User: The target is a bacterial DUF6948 domain-containing protein: MIGKTCIIRTNSAGVFLGTVKERKGKEVLLTDARRIWYWDGAATLSQLANEGTSKPGNCKFPAPVAEVLLTEAIEIIPATEAAIASIAAVPAWKK

The starting design is a 93-residue minibinder: GERRREIERIIEEAVEEVEEYYEDQPYLIHEALNRFMNRILEVITPEEKPKVWKLLDELVDAMEEEEGEGFSKDEFFRHLLEFLRKVRRLLLA

Folding the sequences together gives this model.
Amino acid sequence: MIGKTCIIRTNSAGVFLGTVKERKGKEVLLTDARRIWYWDGAATLSQLANEGTSKPGNCKFPAPVAEVLLTEAIEIIPATEAAIASIAAVPAWKK
Amino acid sequence: GERRREIERIIEEAVEEVEEYYEDQPYLIHEALNRFMNRILEVITPEEKPKVWKLLDELVDAMEEEEGEGFSKDEFFRHLLEFLRKVRRLLLA
């Protein structure tokens, strides 16, 4: 997983897409991380990781942050190149 | 009517999922939200859709304000339950 861009489900802090820089136990340090508050256009996180979204305008993904340390990661799903490009095209959720 | 009953069922099942997940499986609440939105958008009218989307935007705003500043499981669940109550009032008032 190190160096790969993955979707990460956490125990209580939600879902992220990010590049895995470090792992230790349940902790995952992500770079270029993007929170996924709400997704549409995919039935599951697995589909999102494999295909991306067919409805990027309905998704609620904030702009990326340079780093985030996730302290209770429970799923790490590598994303395909197609999914990464699709998610990157989702407009940043901004006020 | 049957539409009203279906809306009631969708909302109640979402509340039950959120309340069931709260203590032991908080990681499933995003799935609960996604499932709720997929189901409710299939049964509401075009006039109702933008109003529900606005309530979702308000939920996301509330969650963004909690991010990184002592994010609390309790407050996230409170915001999500409040969102579901607002949708209930919107659709079933």

How does it sit?

Advisor: The binder's second helix lies along target Arg9, Asn11, Tyr38 and Trp39. Its third covers target Trp37, Lys60, Trp93 and Lys95, and the following loop reaches target Ala13 and Arg35. All structures and outcomes here are computed predictions, and real binding may differ. Mutations are always in the binder, and each design is compared with its parent, the best so far.

User: Tyr27 contacts target Arg9, Asn11 and Ile74, His30 meets target Gly14, and Glu67 pairs with target Arg35. Is p.Tyr27Leu/p.His30Thr/p.Glu67Gln predicted to be neutral for binding?

Advisor: No, detrimental. Leu27 loses target Asn11, Thr30 only grazes the surface, and Gln67 replaces a salt bridge with a hydrogen bond. Any of these could contribute.

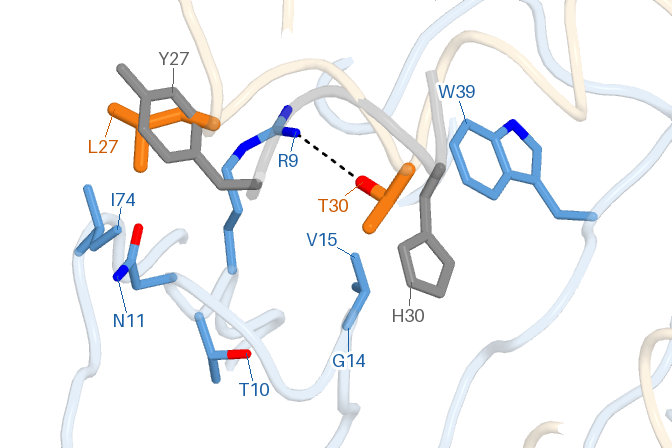
p.Tyr27Leu/p.His30Thr near target Arg9, Asn11 and Gly14, with old side chains gray, new ones orange and target residues blue. Throughout, dashed lines are the polar contacts of just the one model drawn; the description keeps to bonds found in a majority of the models.

User: Glu31 pairs with target Arg9 beside Trp39, and Asp61 touches target Trp93 and Lys95. Which way would p.Glu31Tyr/p.Asp61Tyr move predicted binding?

Advisor: Downward, with no reliable pose. Two bulky rings may be hard to accommodate.

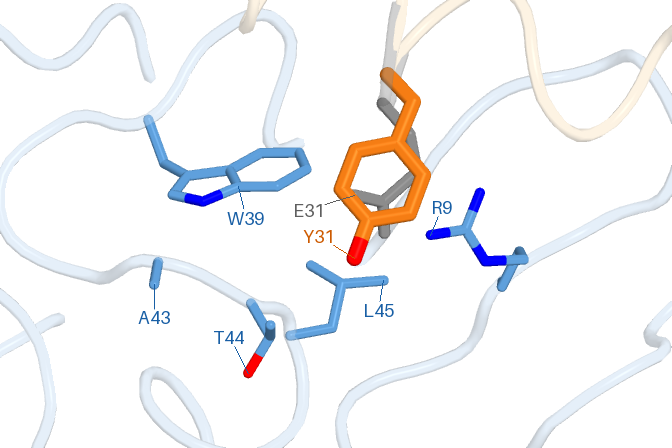
p.Glu31Tyr near target Arg9 and Trp39.

User: Leu33 rests on target Tyr38. Would p.Glu31Asn/p.Leu33Ile/p.Glu67Asn, which also alters the partners of target Arg9 and Arg35, hurt predicted binding?

Advisor: Yes, badly, and the placement becomes uncertain. Removing both acids while reshaping position 33 may be too much at once.

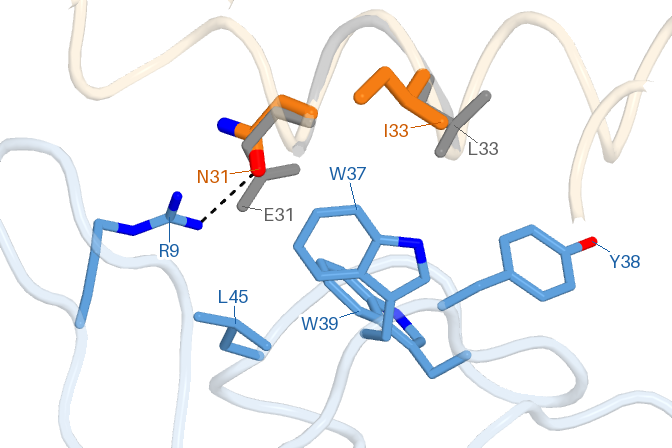
p.Glu31Asn/p.Leu33Ile near target Arg9 and Tyr38.

User: Phe71 touches target Ala13 and Trp37. Briefly: p.Glu31Arg/p.Asp61Gly/p.Phe71Leu, also changing the neighbors of target Arg9 and Trp93, and predicted binding?

Advisor: About the same. Arg31 finds no lasting partner, Gly61 skims target Trp93, and Leu71 keeps target Trp37. A new hydrogen bond from Asp57 to target Trp93 may compensate. Evidently the salt bridge at 31 is dispensable here.

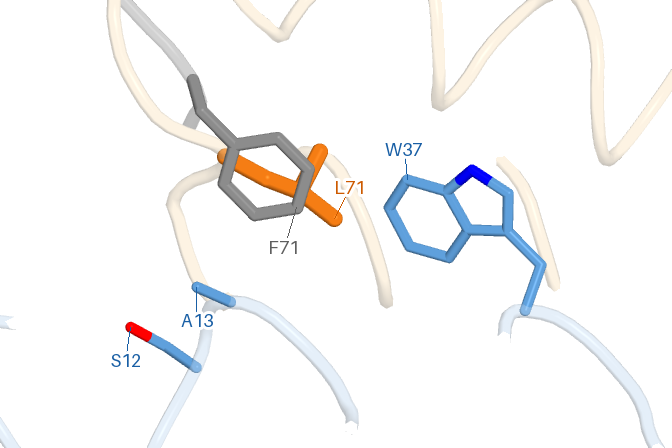
p.Phe71Leu near target Ala13 and Trp37.

User: Imagine only p.Glu31Asp, shortening the acid facing target Arg9 and Trp39. How would predicted affinity compare?

Advisor: Higher, making this the parent. Asp31 keeps both partners and His30 gains target Trp39, though contact with target Asn11 lessens. The shorter acid may let the helix settle better.

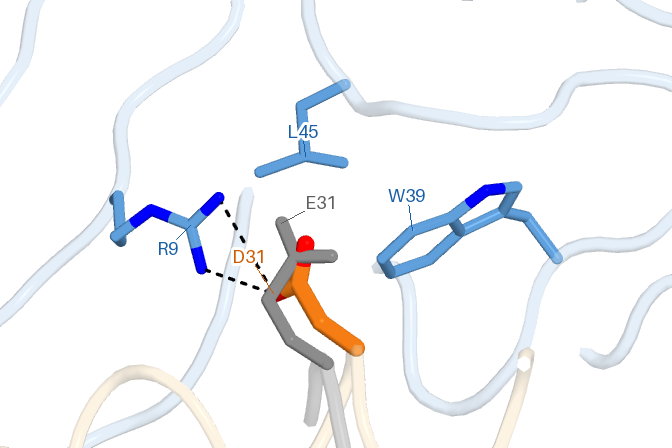
p.Glu31Asp near target Arg9 and Trp39.

User: Leu33 lies against target Tyr38, and Lys73 brushes target Ser12. Is p.Leu33Asn/p.Lys73Ala expected to bind weaker or stronger?

Advisor: Weaker, most likely. Ala73 settles against target Ser12, but Asn33 loses its contact. A polar amide probably covers an aromatic ring less well than leucine.

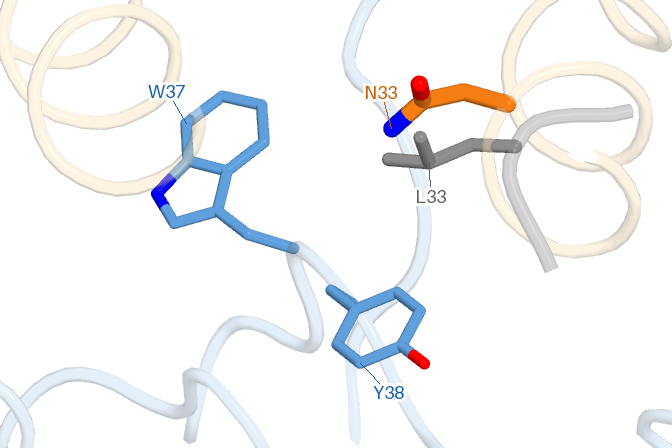
p.Leu33Asn near target Trp37 and Tyr38.

User: Pro26 grazes target Asn11, and Asp57 pairs with target Lys60. Is p.Pro26Thr/p.Asp57Val predicted to be neutral?

Advisor: No, strongly detrimental, leaving no dependable pose. Valine cannot form that salt bridge, though losing the proline could also matter.

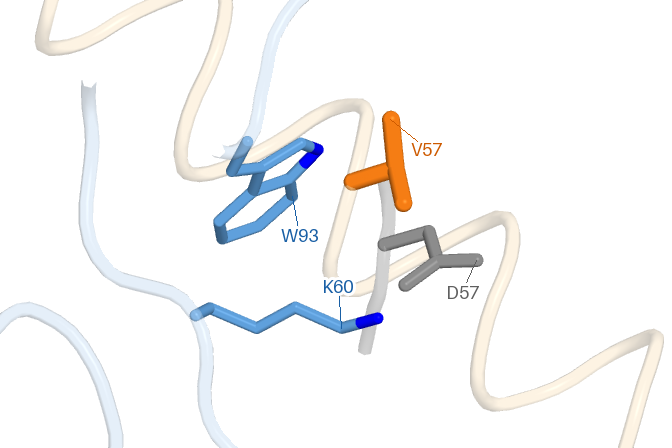
p.Asp57Val near target Lys60 and Trp93.

User: His30 touches target Gly14, Val15 and Trp39, Leu56 meets target Tyr38, and Asp61 meets target Trp93 and Lys95. Where would p.His30Val/p.Leu56Ile/p.Asp61Glu take predicted binding?

Advisor: Upward, so all three are kept. Val30 sits on target Trp39, Ile56 moves to target Lys60, and Asp57 hydrogen-bonds to target Trp93. Glu61 takes over from Glu65 in pairing with target Lys95, plausibly through its longer reach. No single mutation can be credited.

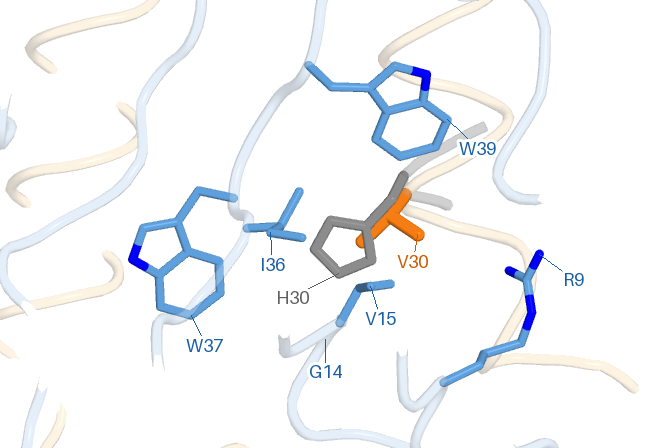
p.His30Val near target Gly14, Val15 and Trp39.

User: Val30 rests on target Trp39, and Leu41 skims target Tyr38. Would p.Val30Glu/p.Leu41Arg hurt predicted binding?

Advisor: Yes. Arg41 pairs with target Asp40 but approaches the like-charged target Lys55, Glu30 puts a charge against target Val15 and Trp39, and Trp53 loses target Tyr38 and Asn58. These costs probably outweigh the new bridge.

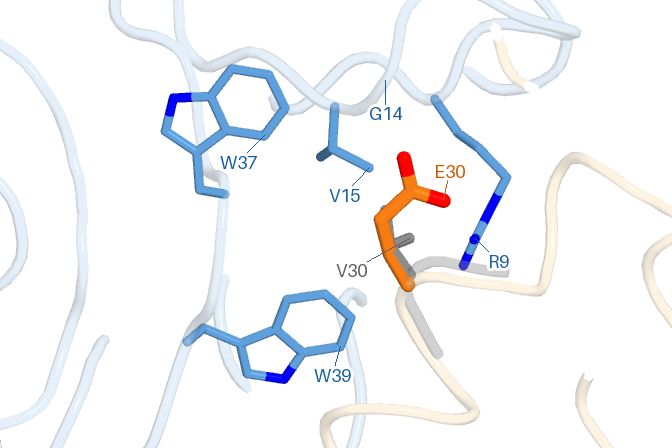
p.Val30Glu near target Val15 and Trp39.

User: Lys73 just reaches target Ser12. Briefly: p.Lys73Ala alone and predicted binding?

Advisor: No real effect, so the parent stays. Alanine makes the same glancing contact, which suggests that Leu33Asn caused the earlier paired loss.

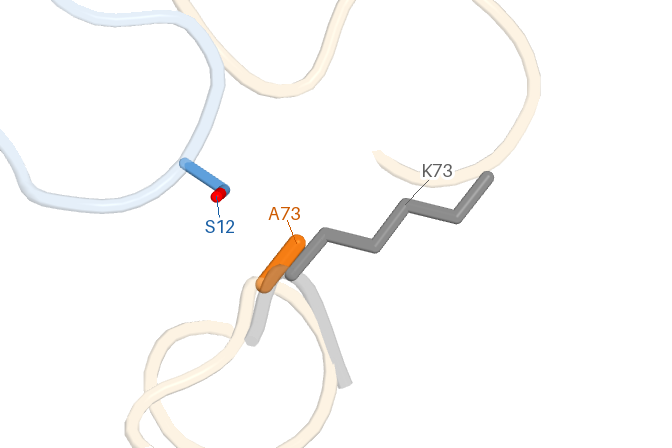
p.Lys73Ala near target Ser12.

User: Asn34 hydrogen-bonds to the backbone of target Trp39, and Ile56 touches target Lys60. How would predicted affinity compare with p.Asn34Ile/p.Ile56Trp?

Advisor: Much lower. The binder shifts, both new residues meet target Tyr38, and Asp57 loses its salt bridge. Isoleucine cannot make asparagine's hydrogen bond, and tryptophan may be too large.

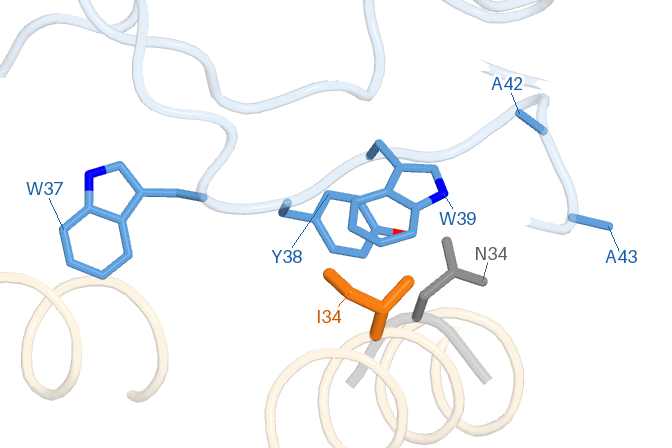
p.Asn34Ile near target Tyr38 and Trp39.

User: Asp57 bonds to target Lys60 and Trp93, and Glu61 to target Lys95. Is p.Asp57Val/p.Glu61Ser expected to bind weaker or stronger?

Advisor: Far weaker. Val57 touches target Trp93 and Lys95, and Ser61 hydrogen-bonds to that lysine, but both salt bridges vanish and the pose moves. The acids probably help hold this helix in register.

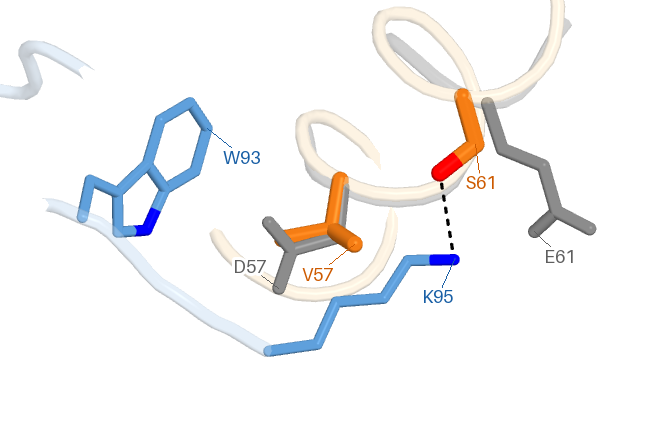
p.Asp57Val/p.Glu61Ser near target Trp93 and Lys95, with the parent overlaid on this design's pose.

User: Asn38 brushes target Asp40, and Glu75 has no stable partner. Is p.Asn38Ser/p.Glu75Ala predicted to be neutral?

Advisor: No, beneficial, and it becomes the parent. Neither new residue consistently touches the target, so the contacts leave this gain unexplained.

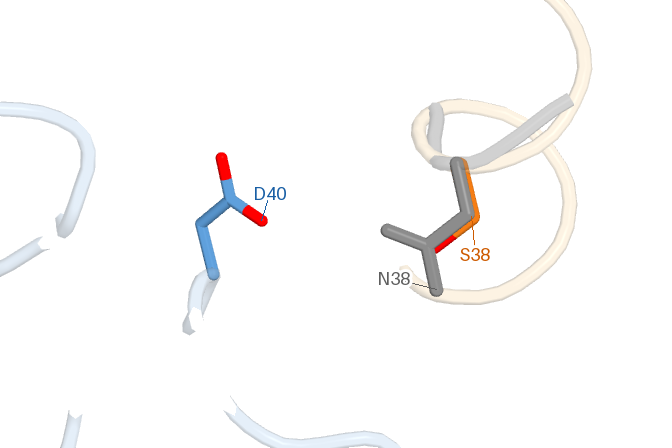
p.Asn38Ser near target Asp40.

User: Asn34 holds the backbone of target Trp39, and Met37 lies on target Tyr38. Which way would p.Asn34Lys/p.Met37Arg move predicted binding?

Advisor: Sharply downward, with no trustworthy placement. Long, positive side chains seem poor substitutes for a compact hydrogen bond and hydrophobic cover.

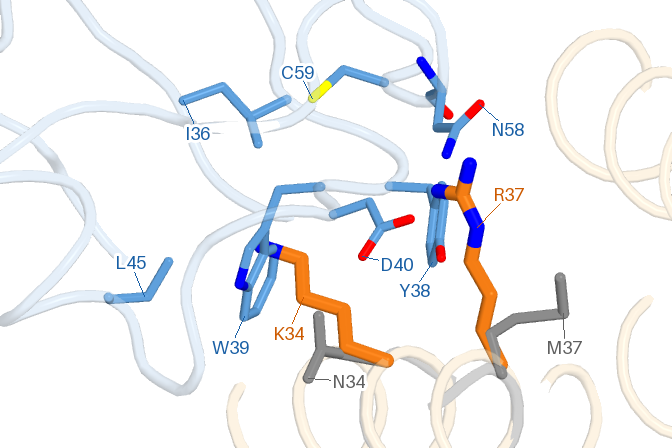
p.Asn34Lys/p.Met37Arg near target Tyr38 and Trp39, overlaid on the parent's pose.

User: Phe71 now contacts target Ser12, Ala13 and Trp37, and Ser72 grazes that serine. Would p.Phe71Leu/p.Ser72Thr hurt predicted binding?

Advisor: No, it should help, and both carry forward. Leu71 makes a backbone hydrogen bond with target Ser12, Thr72 stays marginal, and Glu64 gains a salt bridge with target Arg35. Together they may seat the loop better.

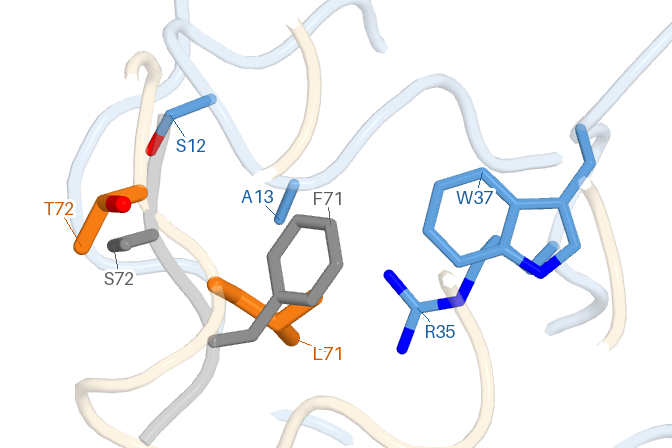
p.Phe71Leu/p.Ser72Thr near target Ser12, Arg35 and Trp37.

User: Leu71 bonds to target Ser12, and Phe76 leans on target Trp37. Briefly: p.Leu71Ser/p.Phe76Met and predicted binding?

Advisor: Greatly impaired. Met76 touches both target residues, but Ser71 disengages. This corner may need hydrophobic bulk to stay in place.

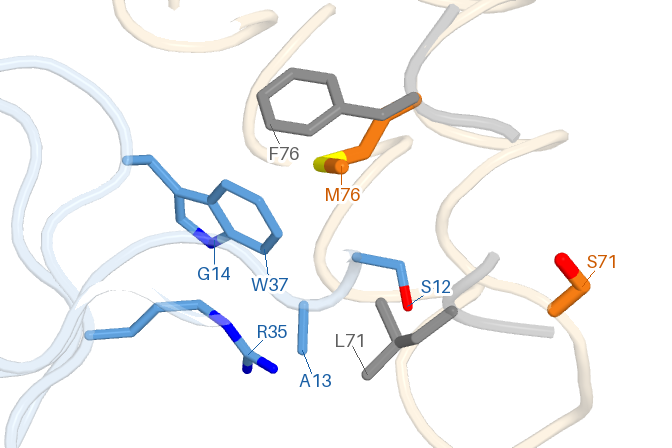
p.Leu71Ser/p.Phe76Met near target Ser12 and Trp37.

User: Glu61 pairs with target Lys95, while Glu64 bonds to target Arg35 and Trp37 beside Pro62 and Trp93. How would predicted affinity compare with p.Glu61His/p.Glu64Leu?

Advisor: Much lower. Both retain some contact, but their polar bonds disappear, even as Glu67 picks up target Arg35. Packing alone seems insufficient here.

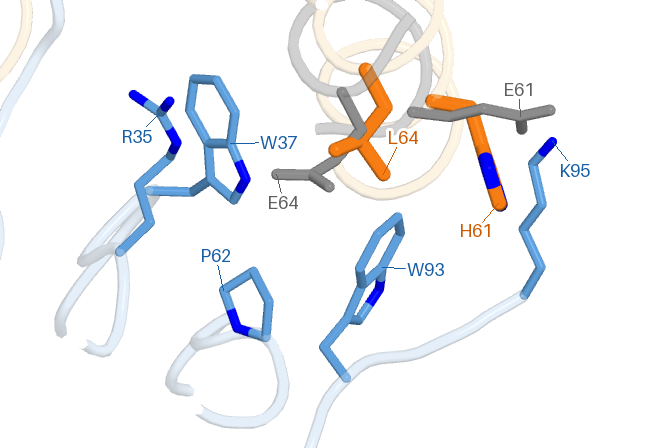
p.Glu61His/p.Glu64Leu near target Arg35, Trp37 and Lys95.

User: Tyr27 lies along target Arg9, Asn11 and Ile74, Val60 among target Trp37, Lys60 and Trp93, and Lys73 near target Ser12. Is p.Tyr27Trp/p.Val60Ile/p.Lys73Ala expected to bind weaker or stronger?

Advisor: Far weaker. All three keep their partners, but target Arg35 switches from Glu64 to Glu67. Either larger side chain could be straining the fit.

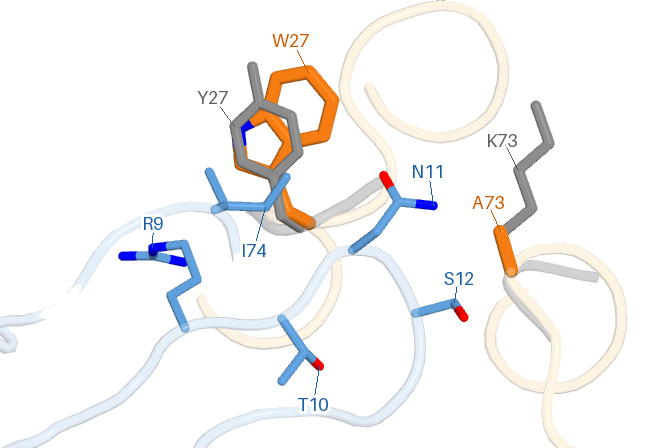
p.Tyr27Trp/p.Lys73Ala near target Arg9, Asn11 and Ser12.

User: Is p.Val60Ile alone, among target Trp37, Lys60 and Trp93, predicted to be neutral?

Advisor: No, strongly detrimental. Ile60 keeps those neighbors, yet Glu64 again loses target Arg35 to Glu67. One extra carbon apparently overfills this site. That could account for the previous result, leaving Trp27's effect unknown.

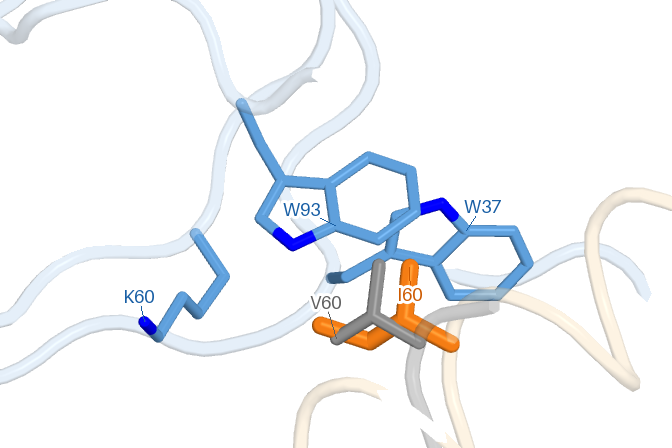
p.Val60Ile near target Trp37, Lys60 and Trp93.

User: Which design is best overall?

Advisor: The one carrying p.His30Val/p.Glu31Asp/p.Asn38Ser/p.Leu56Ile/p.Asp61Glu/p.Phe71Leu/p.Ser72Thr/p.Glu75Ala, predicted to bind far better than the start, with a confidently modelled interface.

Its sequence is: GERRREIERIIEEAVEEVEEYYEDQPYLIVDALNRFMSRILEVITPEEKPKVWKLIDELVEAMEEEEGEGLTKDAFFRHLLEFLRKVRRLLLA

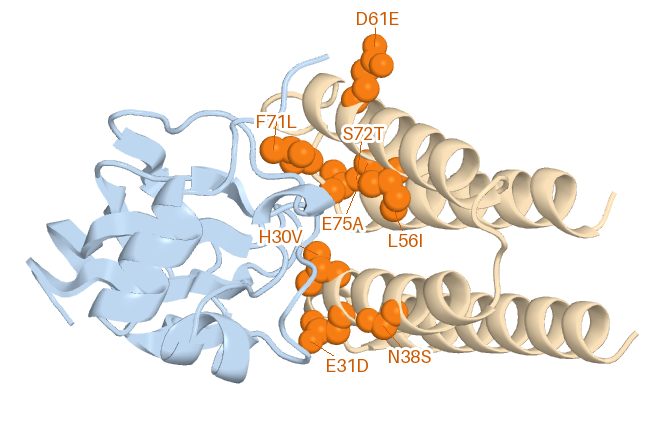
The final complex, with the target pale blue, the binder pale orange and side chains differing from the start as orange spheres.

User: What does this target want from a binder?

Advisor: The predictions favor close-fitting hydrophobic cover for its aromatic residues, bordered by acids. The clearest evidence, from single mutations, favors valine over isoleucine at binder position 60, between target Trp37 and Trp93, and aspartate over glutamate at 31, facing target Arg9.

The rest comes from combined mutations and is less certain. Binder Asp57, Glu61 and Glu64 suit target Lys60, Lys95 and Arg35, respectively. Leu33 and Met37 cover target Tyr38, while Val30 and the hydrogen-bonding Asn34 meet target Trp39. Tyr27 lies along target Arg9 and Asn11, Leu71 holds the loop at target Ser12, and Phe76 rests on target Trp37. Position 73 accepts lysine or alanine.

The predictions argue against extra bulk at 56 or 60, charged or polar replacements for the hydrophobic cover, losing Asn34, and removing the acids at 57 and 64.